# How an antibody Fv meets a helical DUF4164 protein

The starting design is an antibody Fv that sits against a helical face of a DUF4164 family protein from Hyphomicrobiales, mostly through its heavy-chain loops.

Target: MSLTDPTSLSAAELADRIAILRDNIRQITEQAASQSGAADEERNADRLAQQSEELDALLKEQERRLSK

Starting design: VH: QVQLVQSGAEVKKPGASVKVSCKASGYNITYYKTNWMRQAPGQGLEWMGWINASLGIIKYADKFQGRVTFTLDTSISTAYMELSRLRSDDTAVYYCARQSPSSGAIEYWGQGTLVTVSS VL: DVVMTQSPLSLPVTLGQPASISCRSSQSVLHSDGDNYLHWYLQKPGQSPQLLIYKASNRASGVPDRFSGSGSGTDFTLKISRVEAEDVGVYYCMQSVQSPYTFGQGTKLEIK

Modelled complex:
């Protein structure tokens, strides 16, 4: 469970983490399109939710830095 | 600064296994895909696969499926590639490299590890 | 698999003259995000490959502006406006749009 404080990241680290999470979400989405079954759907939904939640936090911090 | 340092050259007999290490510094290896490539003497580059530790997903090229294993030891920032049931046409320089999540390019390469398989 | 085909495979060039390398893919390398996931690498003698161009046309950090990339879909070109001695080596195109990632055969550039 990653709860890294987004405010502690450098500008470069923040950008890299955002890119990583976007790429991971794409991979989950593409993988889900080729799979079926309740267990696979639940695992993918959990992964997607975790990655999306972290991405939202990072995007909010990025927005905060730009509005200064 | 980003750096990948690989273990030294190996000489193996057919049927053996080899485990190449790749120590990363300047970044967290769990956040990036680590790719493995090889290059037989005088030949081109061949992709072997990648490990994405953040998702717990590994991709192996079909050619190596069943013979190769990628692992990570995050406590020492080190990726490993193990290739089993070696044969003479596995003689190559093996590379680890970090993939850029934004460009999809394989951007930082280790120095390479020569593995020689001879009877 | 996406097959990457380079031409020429051997490229002798006079110092100071331009050079051009073609890369063609058997399938489109255009990603759904609108970018071509086609990259160029140089492997100098005795060295690891180094990234020159990413996503068809973007120079990697530290790469001189005499290197340029162009193309879209399945047809790509790397150009060197004036070849220098340090440009000697083997050039590879590579696609990362789909697994397995695949490289072209390589183009050996040498000064004649």
């Amino acid at each position: 469970m990653s709860l890294t404080d987004p405010t502690s990241l450098s500008a470069a680290e923040l950008a890299d983490r955002i890119a990583i999470l976007r790429d991971n979400i794409r991979q989950i989405t593409e993988q889900a399109a080729s799979q079926s079954g309740a267990a696979d759907e639940e695992r993918n939904a959990d992964r997607l939710a975790q990655q999306s939640e972290e991405l939202d936090a990072l995007l909010k911090e990025q927005e905060r830095r730009l509005s200064k | 600064q980003v750096q990948l340092v690989q273990s030294g050259a190996e000489v193996k007999k057919p049927g053996a296994s080899v485990k190449v290490s790749c120590k990363a510094s300047g970044y967290n290896i769990t956040y990036y895909k680590t790719n493995w490539m090889r290059q037989a003497p005088g030949q081109g580059l061949e992709w072997m696969g990648w490990i994405n530790a953040s998702l717990g997903i590994i991709k192996y090229a079909d050619k190596f499926q069943g013979r190769v294993t990628f692992t990570l030891d995050t406590s020492i920032s080190t990726a490993y590639m193990e290739l089993s049931r070696l044969r003479s046409d596995d003689t190559a320089v093996y590379y680890c490299a970090r993939q850029s999540p934004s460009s999809g390019a394989i951007e930082y390469w280790g120095q390479g590890t020569l593995v020689t398989v001879s009877s | 698999d996406v097959v990457m085909t380079q031409s020429p495979l051997s490229l002798p060039v006079t110092l100071g003259q331009p050079a051009s390398i073609s890369c063609r893919s058997s399938q489109s390398v255009l990603h759904s995000d609108g970018d071509n996931y086609l990259h160029w690498y140089l492997q100098k003698p005795g060295q690891s490959p180094q990234l020159l161009i990413y996503k068809a046309s973007n120079r990697a950090s530290g790469v001189p502006d005499r290197f340029s990339g162009s193309g879209s879909g399945t047809d790509f070109t790397l150009k060197i406006s004036r070849v220098e001695a340090e440009d000697v080596g083997v050039y590879y195109c590579m696609q990362s749009v789909q697994s397995p990632y695949t490289f072209g055969q390589g183009t050996k550039l040498e000064i004649k």

All structures and outcomes here are computed predictions, plausible but untested by experiment. Binder residues are marked HC (heavy chain) or LC (light chain), and unmarked residues belong to the target. Numbering runs sequentially along each chain.

HC Tyr31 lies against Arg17 and Ile20, HC Tyr32 hydrogen-bonds to Asp16, and HC Pro101 rests on Ala19 and Ile20. HC Lys33 forms a salt bridge with Asp23, close to the like charge of Arg26. HC Asn52 and HC Ser54 hydrogen-bond to Asn24, with HC Leu55 nestled alongside, while LC His31 hydrogen-bonds to Arg26.

## The heavy-chain loops around Ile20 and Asp23

For HC S54T with HC P101W, the predicted outcome is a large loss of affinity. The mutant cannot be placed reliably, so its contacts are unknown. Tryptophan may be too bulky for proline's place on Ala19 and Ile20, but the two edits cannot be separated here.

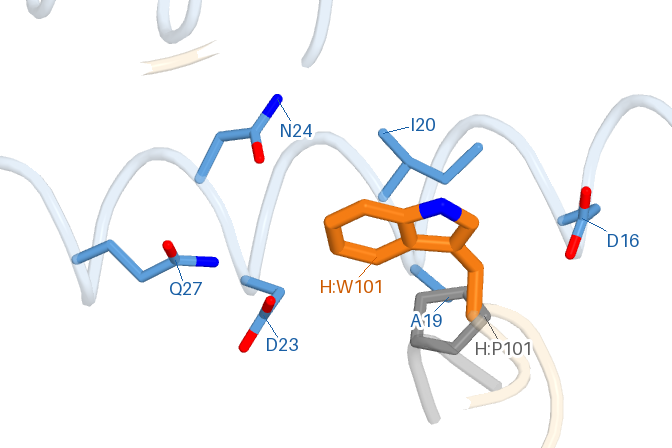
HC P101W near Ala19, Ile20 and Asp23, with the old side chain gray, the new one orange and target residues blue. The close-ups each come from a single predicted structure, whose polar contacts are dashed; the text counts only contacts that most of the models share.

Against the parent sequence, meaning the best design so far, HC T30S with HC S54L likely ties on binding. HC position 30 has no stable contact either way. Leucine trades the serine's hydrogen bond for glancing contact with Ile20, Asn24 and Gln51, which suggests that the bond is dispensable.

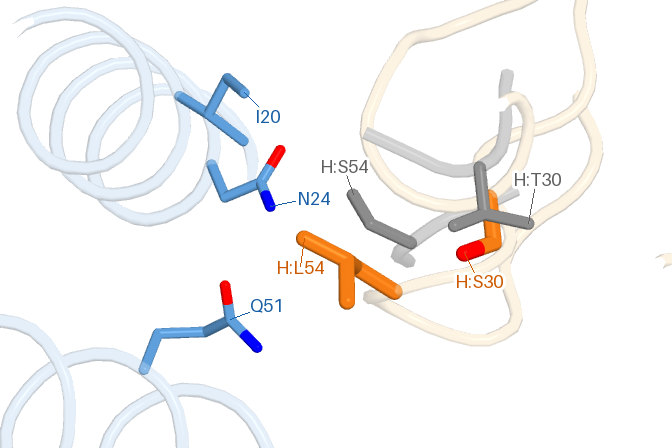
HC S54L and HC T30S, with Ile20, Asn24 and Gln51.

After HC K33R and HC S102R, the computed affinity is about the same. HC Arg33 preserves the salt bridge to Asp23. HC Arg102 reaches Ala15 and pairs with Asp16, where serine only grazes Ala19. The cost of desolvating and ordering a long, charged side chain may offset the new pairing.

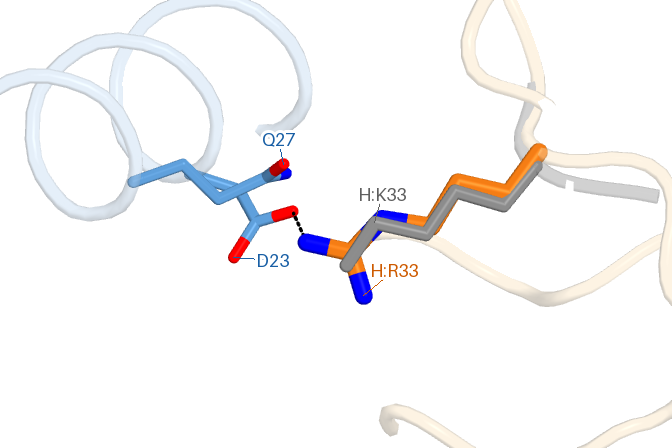
HC K33R beside Asp23 and Gln27.

Modelled binding after HC Y31G remains comparable. The ring's contact with Arg17 disappears, Ile20 is only brushed, and HC Leu55 slips off Gln27. Despite its size, this tyrosine seems to contribute little.

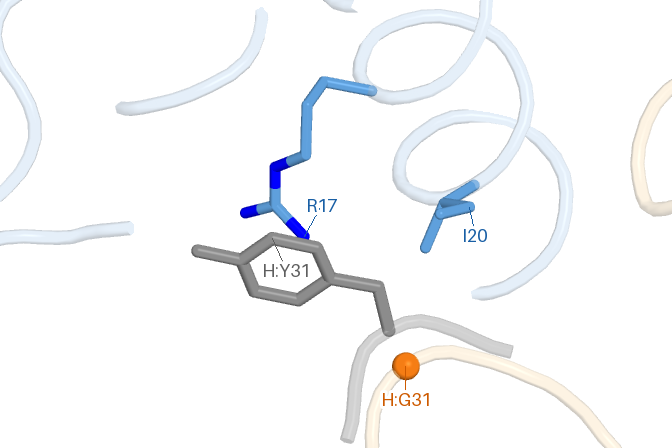
HC Y31G beside Arg17 and Ile20.

## The patch around Asn24 and its neighbors

Introducing HC L55Q severely compromises predicted affinity. Leucine fits against Asn24, Gln27, Ile28 and Gln51, whereas the mutant has no dependable binding geometry. A polar amide is probably a poor cover for the hydrophobic Ile28.

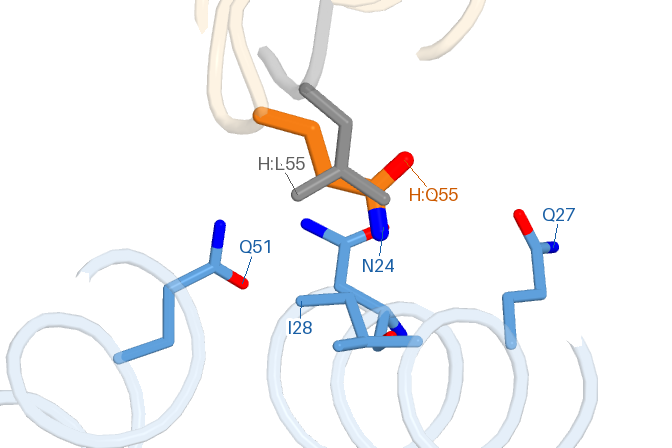
HC L55Q among Asn24, Gln27, Ile28 and Gln51.

For HC K33H with HC N52F, the prediction is a large drop in affinity, and the mutant's placement is uncertain. Histidine, shorter and mostly neutral, is unlikely to keep the Asp23 salt bridge, and phenylalanine cannot replace the hydrogen bond to Asn24. Either edit could be responsible.

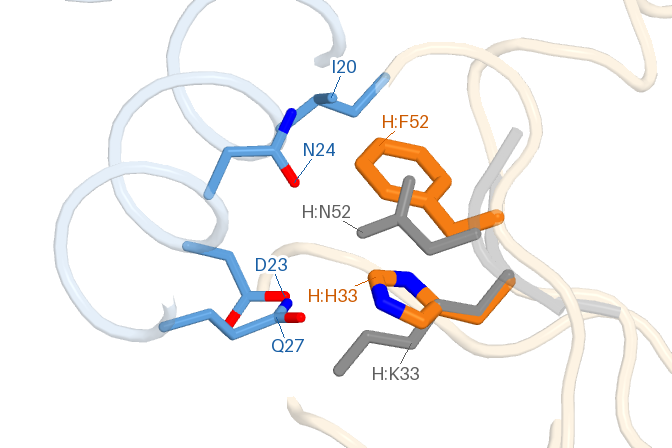
HC K33H and HC N52F laid onto the earlier design's pose, with Ile20, Asp23, Asn24 and Gln27.

Against the parent sequence, HC P101Y likely loses heavily on binding. No trustworthy pose emerges, but this time the proline edit stands alone. The surface at Ala19 and Ile20 may need a compact side chain, or CDR-H3 may depend on proline's backbone constraint.

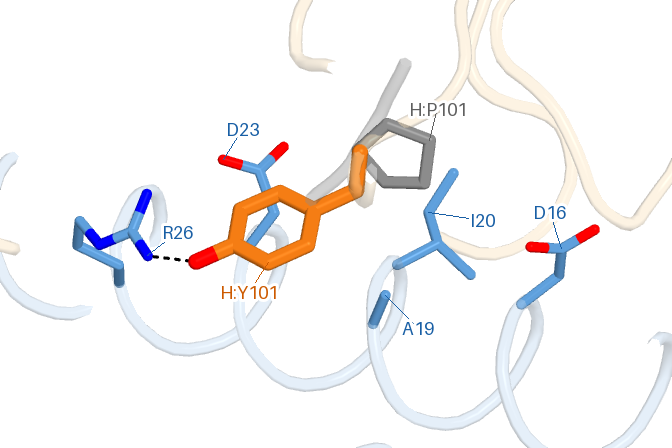
HC P101Y near Asp16, Ala19, Ile20 and Asp23.

After HC W50T and HC N52L, the expected affinity is essentially unchanged. Tryptophan's faint contact with Gln27 goes, and leucine merely skims Asn24 where asparagine hydrogen-bonds. HC Tyr32 and HC Ser54 also lose their hydrogen bonds, and HC Leu55 leaves Gln27. The contacts do not explain why this is tolerated.

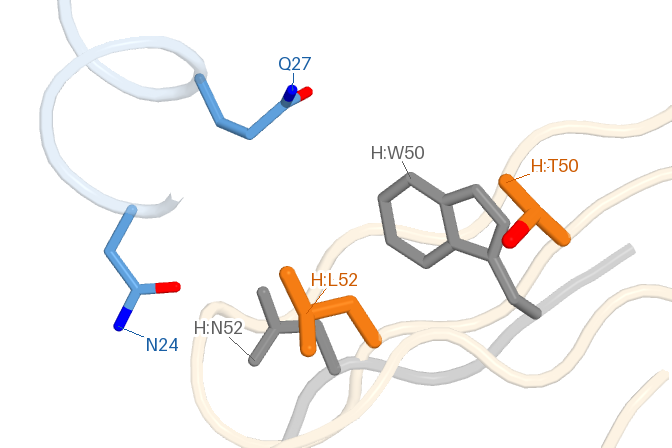
HC N52L and HC W50T beside Asn24 and Gln27.

Predicted binding after HC A53P improves. Neither residue makes steady contact with the target, so proline may act by shaping CDR-H2. The neighboring HC Ser54 gains a backbone hydrogen bond to Gln51 and HC Pro101 reaches Asp16, while HC Tyr32 leaves Ile20. This mutant replaces the starting design as the parent sequence.

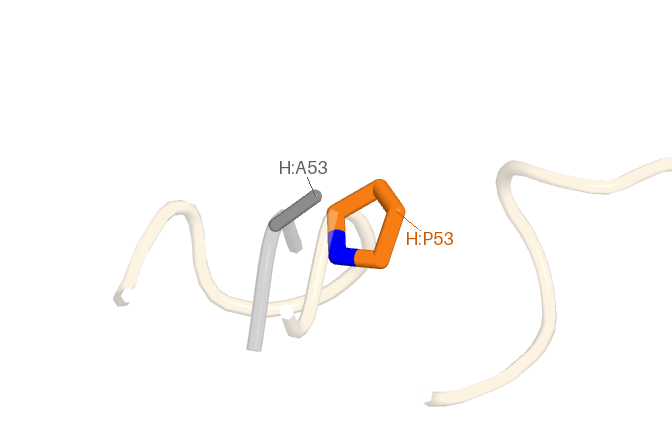
HC A53P, with no target residue close enough to draw.

Introduced together, HC Y31Q and HC P101I sharply reduce computed affinity. In the parent sequence, the tyrosine touches Leu9 and hydrogen-bonds to Arg17, and the proline covers Asp16, Ala19 and Ile20. The mutant's contacts cannot be assigned. Given the earlier single edits, losing the proline is the likelier cause.

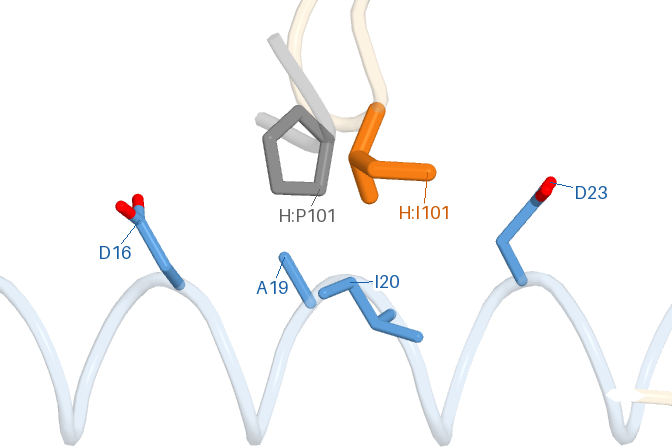
HC P101I near Asp16, Ala19, Ile20 and Asp23.

## The CDR-H2 rim and the light chain at Arg26

For HC I57Q with LC H31Y, the predicted outcome is a gain of affinity. Isoleucine leans on Arg47, whereas glutamine hydrogen-bonds to Gln27 and Gln31, its amide suiting theirs as both donor and acceptor. LC Tyr31 lies against Arg26, as the histidine does.

Elsewhere, HC Lys33 gains a hydrogen bond to Gln27 but moves near Arg26. HC Tyr31 and HC Tyr32 ease off Arg17 and Asp16, the latter tyrosine returning to Ile20, and the backbone bond to Gln51 goes. Neither edit can be credited alone, and both carry forward.

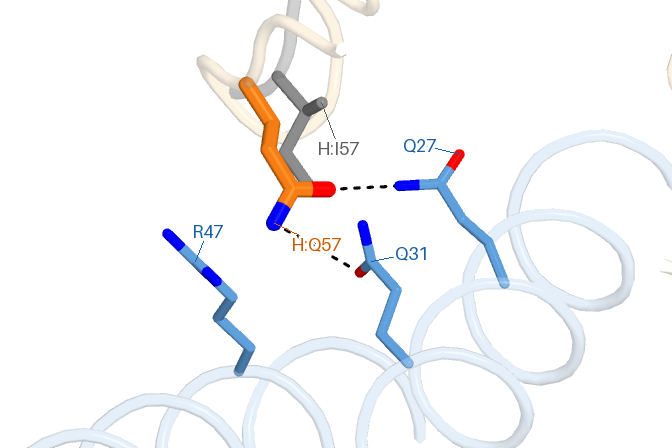
HC I57Q among Gln27, Gln31 and Arg47.

Against the updated parent sequence, HC S54D with LC Y31F likely wins on binding. Aspartate keeps the hydrogen bond to Asn24 and adds a salt bridge to Arg17. Phenylalanine stays on Arg26 and also meets Thr29. Arg26 loses a backbone hydrogen bond with LC Val97 but is no longer close to HC Lys33. Better charge pairing and broader ring contact could both help, and both edits are kept.

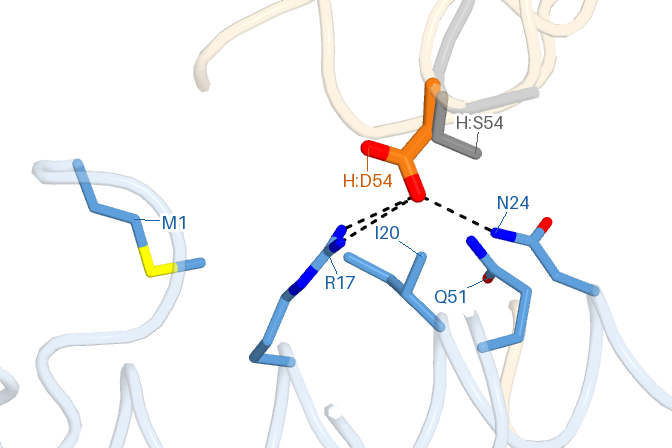
HC S54D near Arg17, Ile20, Asn24 and Gln51.

After HC N52I and HC L55I, the modelled affinity is much lower. HC Ile55 touches the same residues as leucine, but HC Ile52 gives up hydrogen bonds to Asn24 and Gln27. HC Gln57 also loses its bond to Gln27, HC Pro101 leaves Asp23 and LC Gln98 leaves Glu30, although HC Tyr31 regains Arg17. Since leucine at HC position 52 is tolerated in an earlier background, lost hydrogen bonds may be only part of the story. Isoleucine's branching near the backbone could disturb the loop at either site.

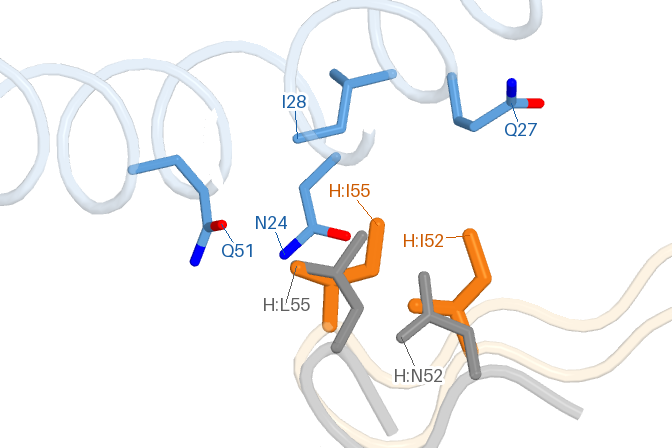
HC L55I and HC N52I with Asn24, Gln27, Ile28 and Gln51.

Expected binding after HC Q57E and LC V97L stays comparable. Glutamate keeps the bond to Gln27, adds one to Gln31 and forms a salt bridge with Arg47. LC Leu97 settles on Glu30, which valine hardly reaches, and LC Phe31 joins it as LC Gln98 withdraws. The extra contacts bring no clear benefit, perhaps because water competes for the polar ones, so the parent sequence stands.

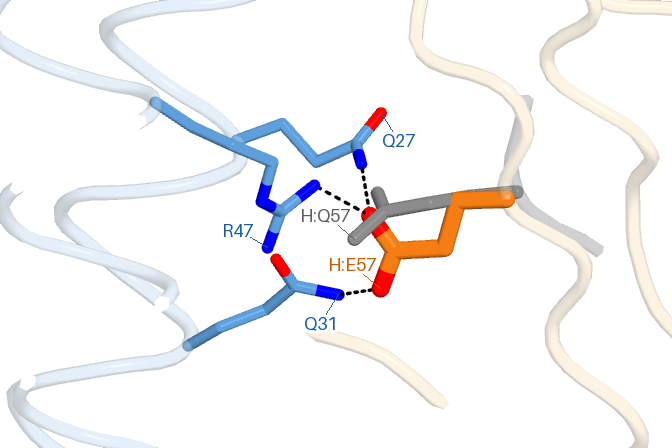
HC Q57E among Gln27, Gln31 and Arg47.

Introducing HC D54N and LC F31N greatly weakens predicted affinity. HC Asn54 still hydrogen-bonds to Asn24 but has no charge to pair with Arg17. LC Asn31 scarcely reaches Arg26 and loses Thr29. LC Tyr37, LC Gln98 and HC Pro101 also lose contact with Arg26, Glu30 and Asp23 respectively, while HC Tyr31 returns to Arg17. The charge, the ring or both probably matter.

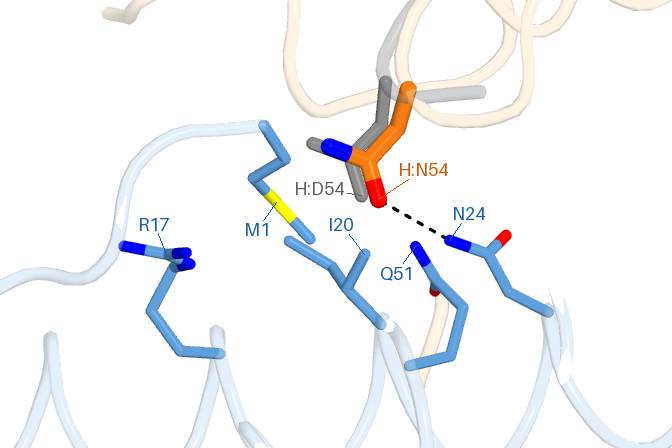
HC D54N near Arg17, Ile20, Asn24 and Gln51.

## The whole interface

The best design carries HC A53P, HC S54D, HC I57Q and LC H31F. It is predicted to bind far better than the start, with moderate confidence in the modelled interface.

Final design: VH: QVQLVQSGAEVKKPGASVKVSCKASGYNITYYKTNWMRQAPGQGLEWMGWINPDLGQIKYADKFQGRVTFTLDTSISTAYMELSRLRSDDTAVYYCARQSPSSGAIEYWGQGTLVTVSS VL: DVVMTQSPLSLPVTLGQPASISCRSSQSVLFSDGDNYLHWYLQKPGQSPQLLIYKASNRASGVPDRFSGSGSGTDFTLKISRVEAEDVGVYYCMQSVQSPYTFGQGTKLEIK

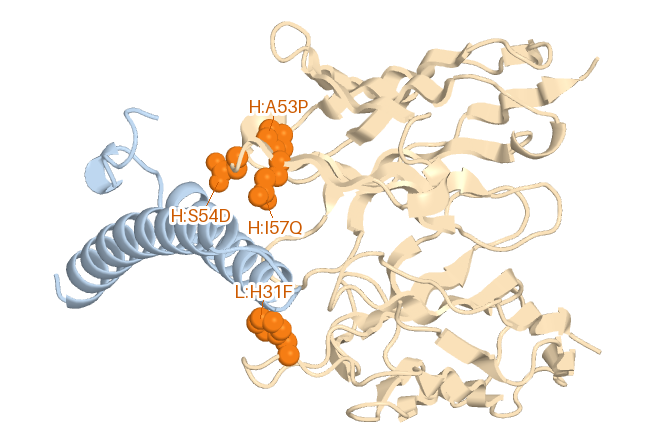
The final complex, with the target pale blue, the binder pale orange and side chains that differ from the start as orange spheres.

Against this target, the predictions most clearly favor two nonpolar anchors: HC Pro101 on Ala19 and Ile20, and HC Leu55 against Ile28. They also favor proline at HC position 53, apparently for loop shape.

The remaining preferences rest on paired edits and are less certain. They are lysine or arginine at HC position 33 for Asp23, aspartate at HC position 54 for Arg17, glutamine or glutamate at HC position 57 for Gln27, and an aromatic ring at LC position 31 over Arg26. HC Asn52 is a sensible partner to retain for Asn24 and Gln27.

The predictions argue against larger residues in place of HC Pro101, a polar replacement for HC Leu55, isoleucines at HC positions 52 and 55 together, and removing the HC Asp54 charge along with the LC Phe31 ring.